# Substitutions in a nanobody against a bacterial DUF393 protein

The target was a bacterial DUF393 domain-containing protein, and the sequence used may cover just one domain of it.

Target sequence: MKPIQIFFYGNYLDYRLEITFYQRLKQKTPIKWIDISLRPDLLKIINKSTQEAQKTLFALDQNETLYEGLDAFCLIWETIQWLSWIPKLVRLPLVYQSCWIVYTISANMRFRLYRLRKKNHQND

The binder was a nanobody (VHH) of 120 residues.

Starting sequence: EVQLVESGGGLVQPGGSLRLSCTTSTSISGFQLVGWYRQAPGKQRELVASINNGGSLEYADSMKGRFTISRDNARNTVFLEMNNLTTEDTAVYYCNAIKRLSPNRYKIYWGQGTQVTVSS

Folding the sequences together gives this model.
């Protein structure tokens, strides 16, 4: 069975904690977790840059459809048995748009804080 | 549905040349990116060359100068011209295309692959 592939930036602590939690849960299909901070070469499979993958999460399903952002998380939740109800709620009209806005703001804040912290280390 | 059909692979001697072709079943201008990957036995699939909708080219560093990607929008075909081949170029070569379905969703298409063998 072909696994779903999740491309994430492992230097974000919240991603590492969340993914560790998902790995303990029962999965309907195999998930291949790809930490692009360790293997940025694998981003060429989906033709994405490291900077794009630092901004958001990407997921590749079994049908070679690539999802980004909230849609990528929905794919993860669909794969996890006890979380598969979440995408059904997220995809309701207006709910999806609200979740997308919240995700986009959070992802942009995470990316900007990461860049700011990295600059401070280099200046020190 | 979208189909990618590769041709032009085969056996060639070191120093030889091959031209690979990939014909798409739909308009090639509908793809954001088309290109070629290869996978040698026991190795990971790697980018060889790609060309985007705007005509920007990308080559893997080891193939720059020896390989040339081009496309013919009228024939819905992308080409990979491979020159000065070595035994290290032996692999299955895959045609690849990426189509944007929506702002957050992309569909990735692969051909079945064509074998290129470089041996004396």
């Amino acid at each position: 069975m072909k696994p779903i592939q999740i491309f994430f930036y492992g230097n974000y602590l919240d991603y590492r904690l969340e993914i560790t939690f998902y790995q303990r849960l029962k999965q309907k299909t195999p998930i291949k977790w790809i930490d692009i901070s360790l293997r940025p070469d694998l981003l060429k499979i989906i033709n994405k840059s490291t900077q794009e993958a630092q901004k958001t999460l990407f997921a590749l399903d079994q049908n070679e459809t690539l999802y980004e952002g909230l849609d990528a998380f929905c794919l993860i939740w669909e794969t996890i048995q006890w979380l598969s109800w979440i995408p059904k709620l997220v995809r309701l009209p207006l709910v999806y748009q609200s979740c997308w806005i919240v995700y986009t703001i959070s992802a942009n804040m995470r990316f900007r804080l990461y860049r700011l912290r990295k600059k401070n280390h280099q200046n020190d | 549905e979208v189909q990618l059909v590769e041709s032009g692979g085969g056996l060639v001697q070191p120093g030889g040349s091959l031209r690979l072709s990939c014909t798409t079943s739909t308009s090639i201008s509908g793809f954001q990116l088309v290109g070629w990957y290869r996978q040698a036995p026991g190795k990971q699939r790697e980018l060889v060359a790609s060309i985007n909708n705007g005509g920007s080219l990308e080559y893997a560093d080891s193939m720059k100068g020896r390989f040339t990607i081009s496309r013919d929008n009228a024939r819905n075909t992308v080409f990979l011209e491979m020159n000065n081949l070595t035994t290290e170029d032996t692999a299955v070569y895959y045609c690849n295309a990426i189509k944007r379905l929506s702002p957050n969703r992309y569909k990735i298409y692969w051909g079945q692959g064509t074998q290129v063998t470089v041996s004396s």

The site on the target centred on a stretch of helix and loop from R39 to K48 and a region of strands from F58 to E68, with D71, Y96 and W100 in nearby helices. Numbering is sequential along each chain and follows no antibody scheme.

All structures and binding effects described here were computed, and none was measured. Each candidate was made from the best design so far, called the parent sequence, and compared with it. The starting nanobody could not be placed on the target with confidence.

## Candidate 1: P103→V and R105→N

When P103→V and R105→N were introduced into CDR3 of the parent sequence, predicted binding weakened. One replaced a rigid proline with a branched hydrophobic residue, and the other traded a positive charge for a short amide. With no reliable pose before or after, contacts could not explain the loss, and neither substitution could be blamed alone. Both were dropped.

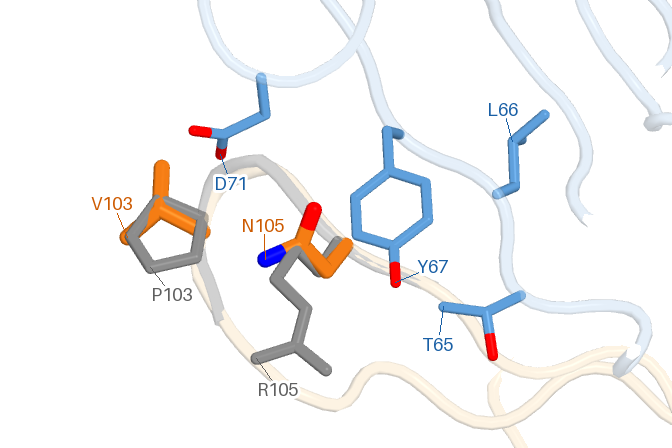
P103→V and R105→N, with old side chains in gray, new ones in orange, and target T65, L66, Y67 and D71 in blue. Only one of the repeated predictions is pictured each time, with dashes for its possible hydrogen bonds; the discussion ignores those that don't recur across predictions.

## Candidate 2: I108→V

The predicted outcome of I108→V for engagement of the target was a loss. Valine kept the beta branch at this CDR3 position but was a carbon smaller. Reduced hydrophobic surface may have mattered, although the binder's placement remained too uncertain to tell. The starting sequence stayed as the parent.

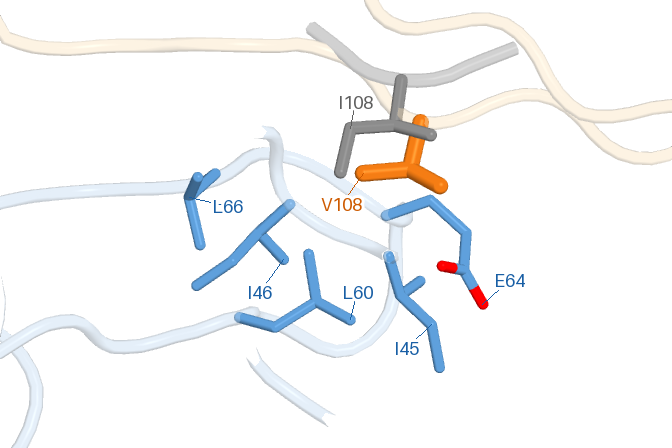
I108→V, shown with target I45, I46, L60, E64 and L66.

## Candidate 3: R105→E

Were the binder to take on R105→E, the computed result would be weaker binding. This reversed a charge in CDR3 and again yielded no trustworthy pose from which to read a cause. It did show that changing R105 alone could hurt the prediction. Arginine was retained.

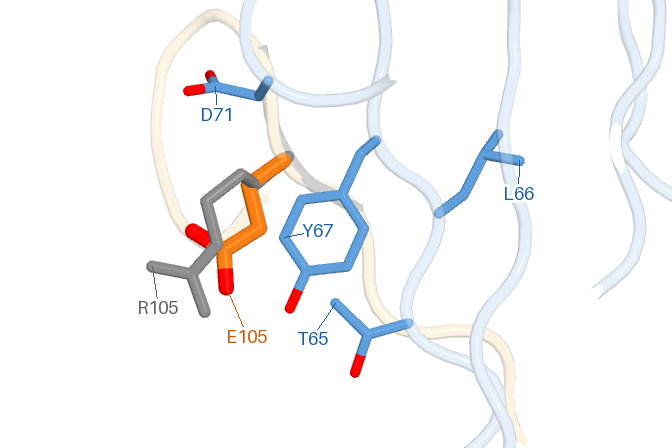
R105→E, shown with target T65, L66, Y67 and D71.

## Candidate 4: I108→L

Once I108→L was introduced, the modelled interaction with the target strengthened. Where the parent had no dependable placement, this candidate settled into a defined one. Binder L108 packed against target I46 and L60, and its backbone hydrogen-bonded to the backbone of target E64.

Leucine and isoleucine are the same size, but leucine branches one carbon farther from the main chain. That shape probably fitted better against the hydrophobic patch where the target's helix met its strand. This candidate became the parent sequence.

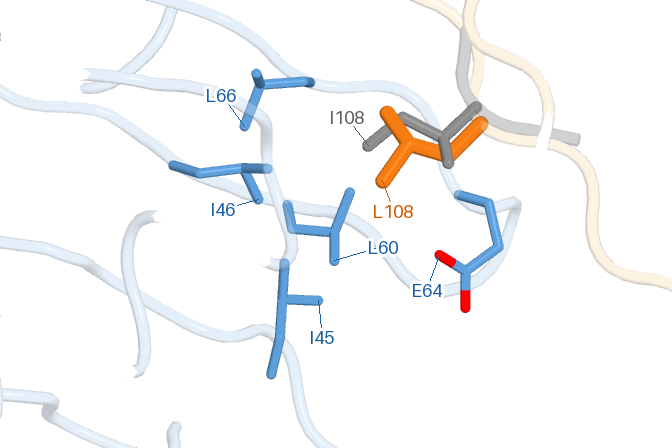
I108→L, shown with target I45, I46, L60, E64 and L66.

## Candidate 5: P103→Y

P103→Y was predicted to make the binder neither tighter nor looser than the parent sequence. The proline had only grazed target E68, whereas the tyrosine lay against target W100. Elsewhere, binder W110 gained a hydrogen bond to target E64.

These new contacts brought no clear benefit. Perhaps losing proline's restraint on the loop offset them, but the contacts alone did not settle that. Proline was kept.

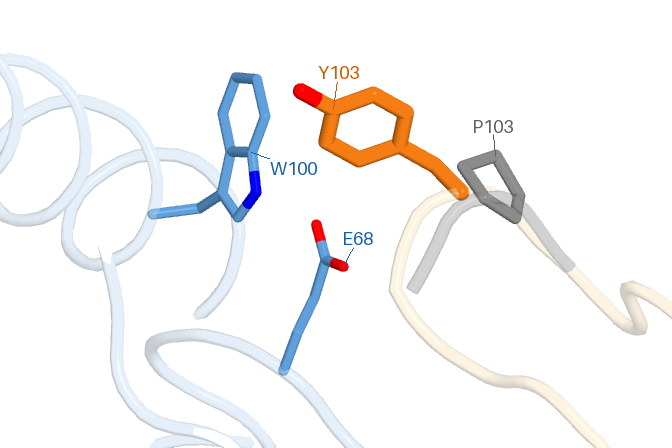
P103→Y, shown with target E68 and W100.

## Candidate 6: L108→M

When L108→M was introduced, predicted binding weakened greatly. Leucine had rested on target I46 and L60 and made a backbone hydrogen bond to target E64, but the methionine variant could not be reliably positioned. Methionine is also hydrophobic, so its unbranched, more flexible chain may have been a poorer match for the patch. L108 stayed.

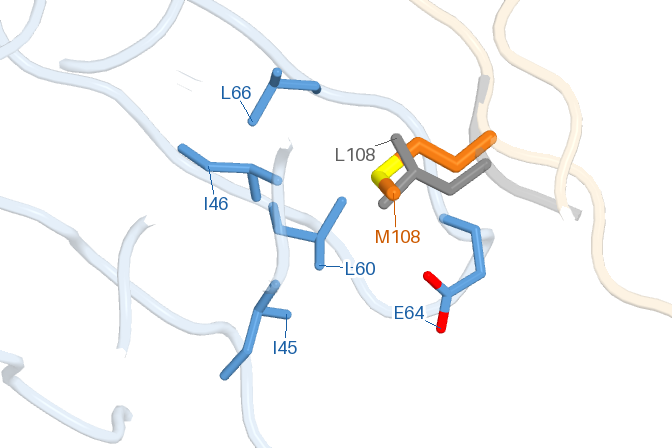
L108→M, shown with target I45, I46, L60, E64 and L66.

## Candidate 7: L101→S

The computed outcome of L101→S in CDR3 was a large loss of binding. The leucine had only brushed target T65, yet with serine the complex no longer had a dependable pose. So light a contact did not explain so large an effect. One possibility is that leucine supported the shape of the loop in a way that a small polar residue could not. The substitution was discarded.

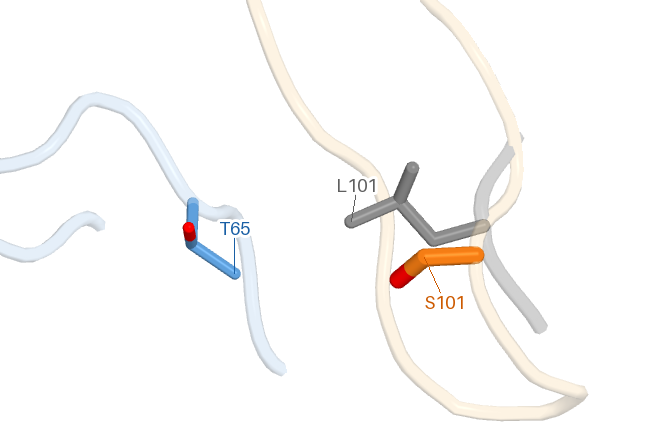
L101→S, shown with target T65.

## Candidate 8: R105→L and K107→H

Were the binder to take on R105→L and K107→H, the expected result would be a severe loss of binding. In the parent's CDR3, R105 lay against target Y67, and K107 donated a hydrogen bond to the backbone of target N63. The variant had no convincing placement.

Leucine lacks the flat, charged group that often suits arginine to an aromatic neighbour, and histidine has less reach than lysine. Either change, or both, could have been responsible. Neither was carried forward.

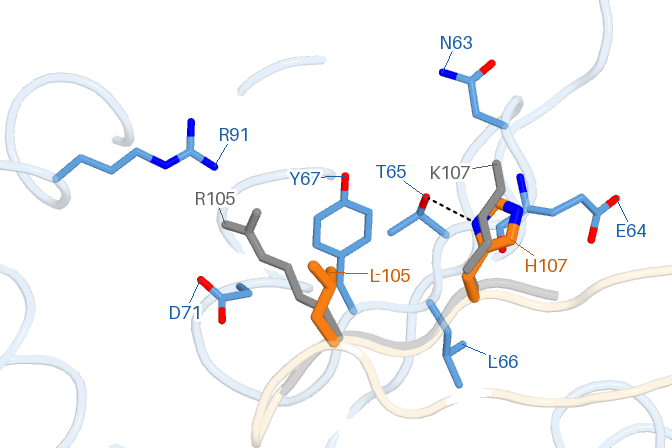
R105→L and K107→H, shown with target residues including N63, E64, T65 and Y67.

## Candidate 9: L101→N

Once L101→N was introduced, the predicted interaction weakened. As with serine, a pose in which leucine lightly touched target T65 gave way to an uncertain one, although the penalty was smaller. Asparagine is closer to leucine in size but still polar, so both bulk and hydrophobicity may have counted here. The parent sequence kept L101.

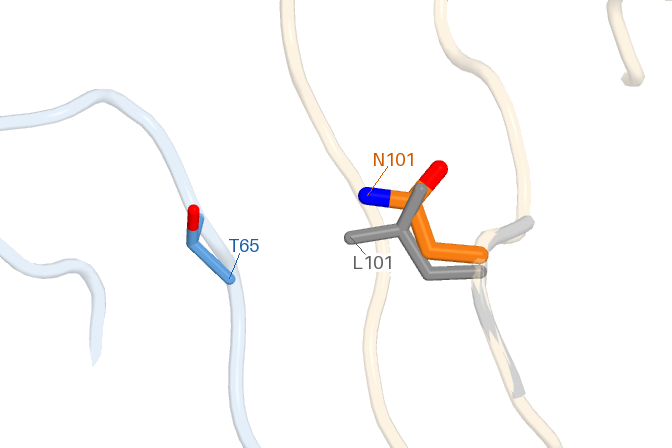
L101→N, shown with target T65.

## Candidate 10: Y106→W and K107→Q

Y106→W and K107→Q together were predicted to make a much tighter binder than the parent sequence. Binder Y106 had packed against target K48 and L66 and hydrogen-bonded to K48. Tryptophan gave up that hydrogen bond but extended the packing to target F58 and E68, while preserving the backbone pairing with L66.

Next door, Q107 kept the hydrogen bond that lysine had made to the backbone of target N63. It added hydrogen bonds to the backbone of target E64 and to target T65, against which it also packed. Elsewhere, binder N104 stopped packing against target E68.

The larger indole plausibly covered more of the target's surface, while glutamine's amide, both donor and acceptor, suited the polar groups along the strand. Neither substitution was tried alone, so the credit belonged to the pair. Both joined L108 in the new parent sequence.

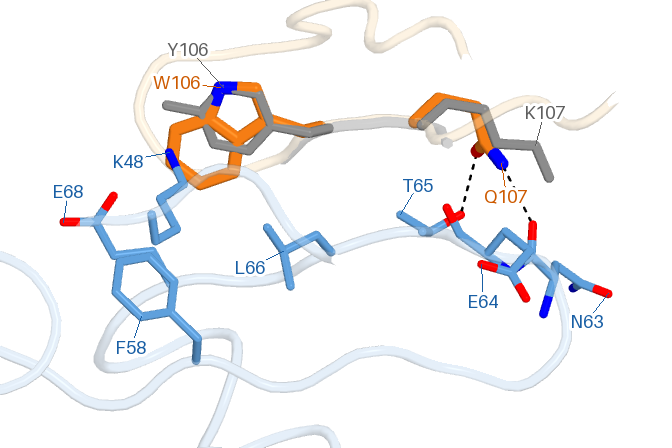
Y106→W and K107→Q, shown with target K48, F58, N63, E64, T65, L66 and E68.

## Candidate 11: L108→I

When L108→I was introduced into this parent, modelled binding weakened. Leucine here packed against target I46 and E64. Isoleucine held on to I46 and the backbone hydrogen bond with E64 but lost the packing on E64. The result agreed with candidate 4 in a different background, again suggesting that the position of the branch mattered. Leucine was retained.

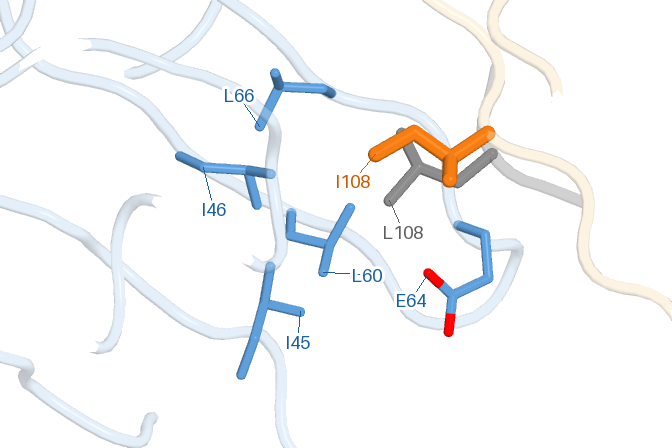
L108→I, shown with target I45, I46, L60, E64 and L66.

## Candidate 12: L108→E

The predicted outcome of L108→E for engagement of the target was a large loss. The binder moved to a different pose, in which E108 formed a salt bridge with target R39 in place of leucine's contacts with target I46 and E64. A carboxylate was probably unwelcome between a hydrophobic residue and another acid, and the new ion pair did not appear to compensate. The parent sequence was unchanged.

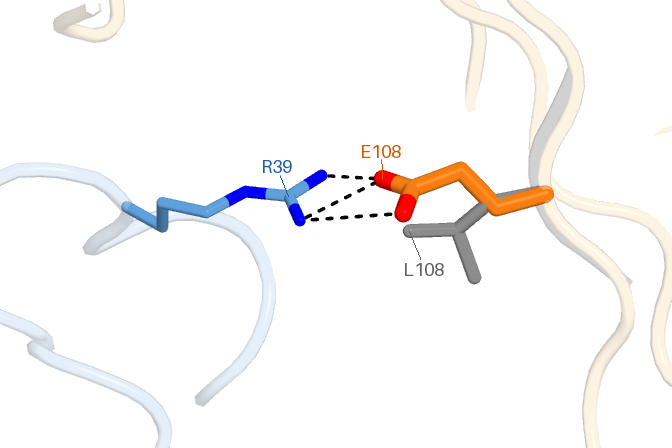
L108→E, shown with target R39 and with the parent binder laid onto the new pose.

## Candidate 13: L108→Y

Were the binder to take on L108→Y, the computed result would be much weaker binding. Tyrosine preserved leucine's contacts with target I46 and E64, and it added packing on target L66 and a hydrogen bond to the I46 backbone.

Elsewhere, however, binder E58 lost its salt bridge to target K44, and binder W106 lost its packing on target F58. The bulky ring may have shifted the interface to make room for itself, gaining local contacts at the expense of others. It was not kept.

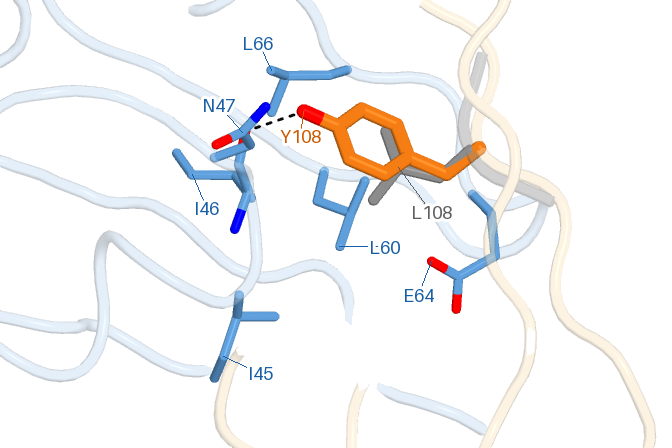
L108→Y, shown with target I45, I46, N47, L60, E64 and L66.

## Candidate 14: L108→K

Once L108→K was introduced, the modelled interaction weakened sharply. Leucine's defined position against target I46 and E64 gave way to a complex that could not be placed with confidence. Although acidic E64 was close by, putting a charge against the hydrophobic patch was probably too costly, as the glutamate result had also suggested. Leucine stayed.

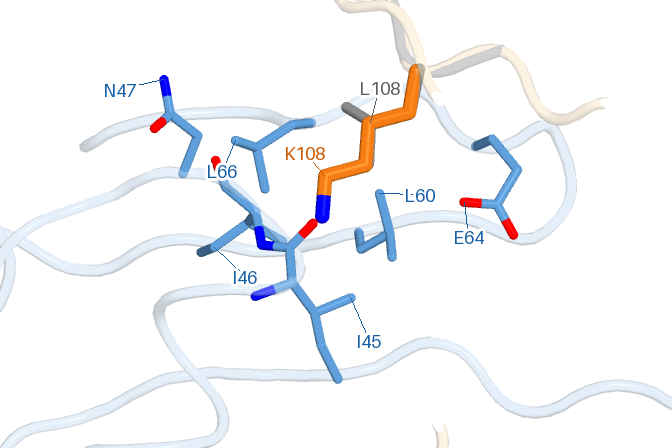
L108→K laid onto the parent's pose, shown with target I45, I46, N47, L60, E64 and L66.

## Candidate 15: L33→N

L33→N in CDR1 was predicted to make the binder tighter than the parent sequence. Leucine had simply rested against target N47, whereas asparagine hydrogen-bonded to it. An amide of similar size was probably a better partner for this polar loop residue than a hydrocarbon side chain. The substitution was carried forward.

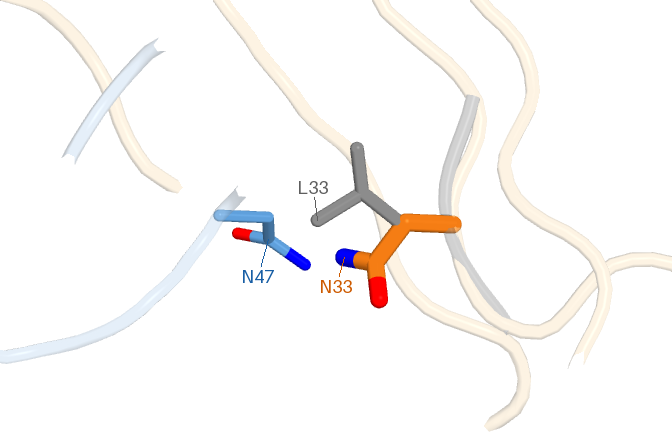
L33→N, shown with target N47.

## The resulting design

The best design overall was candidate 15, which carried L33→N, Y106→W, K107→Q and I108→L. It was predicted to bind far better than the starting nanobody, and its interface was modelled with confidence.

Final sequence: EVQLVESGGGLVQPGGSLRLSCTTSTSISGFQNVGWYRQAPGKQRELVASINNGGSLEYADSMKGRFTISRDNARNTVFLEMNNLTTEDTAVYYCNAIKRLSPNRWQLYWGQGTQVTVSS

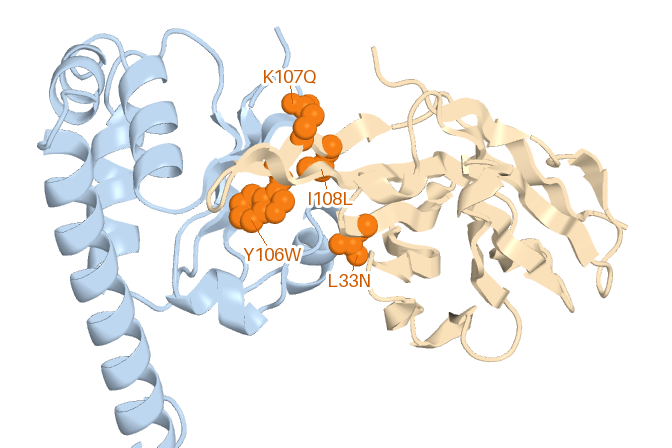
The whole final complex, with the target in pale blue, the binder in pale orange and the side chains that differ from the start as orange spheres.

## What this target wants from a binder

The predictions favored a CDR3 that ran alongside the target's strand, with the backbones of binder N104, W106 and L108 hydrogen-bonded to those of target E68, L66 and E64, respectively. The best-supported side-chain preference was for leucine at binder position 108, against target I46. Beta-branched residues fared worse there, and methionine, tyrosine and charges of either sign fared far worse.

The predictions also favored, as a pair, a large aromatic at binder position 106 spanning target K48, F58, L66 and E68, and a neutral amide at 107 bonding along target N63 to T65. At binder position 33, they preferred a hydrogen-bonding partner for target N47. Binder R105, against target Y67, was best left in place, as was hydrophobic L101 despite its slight contact. Reaching target W100 with a tyrosine at 103 offered no clear gain.

The rest of the modelled interface came from binder residues that were never varied, so their preferences remained untested. In the framework, Y37 packed against target K44 and I45 and hydrogen-bonded to the K44 backbone. Binder Q44 met target L42, binder L47 met target K44, and binder W110 packed against and hydrogen-bonded to target E64. In the CDRs, E58 formed a salt bridge with target K44, and I98 lay against target N47.

The predictions argued against polar replacements for L101, against charge or extra bulk at 108, and against judging a substitution only by the contacts it added, without checking what the rest of the interface lost.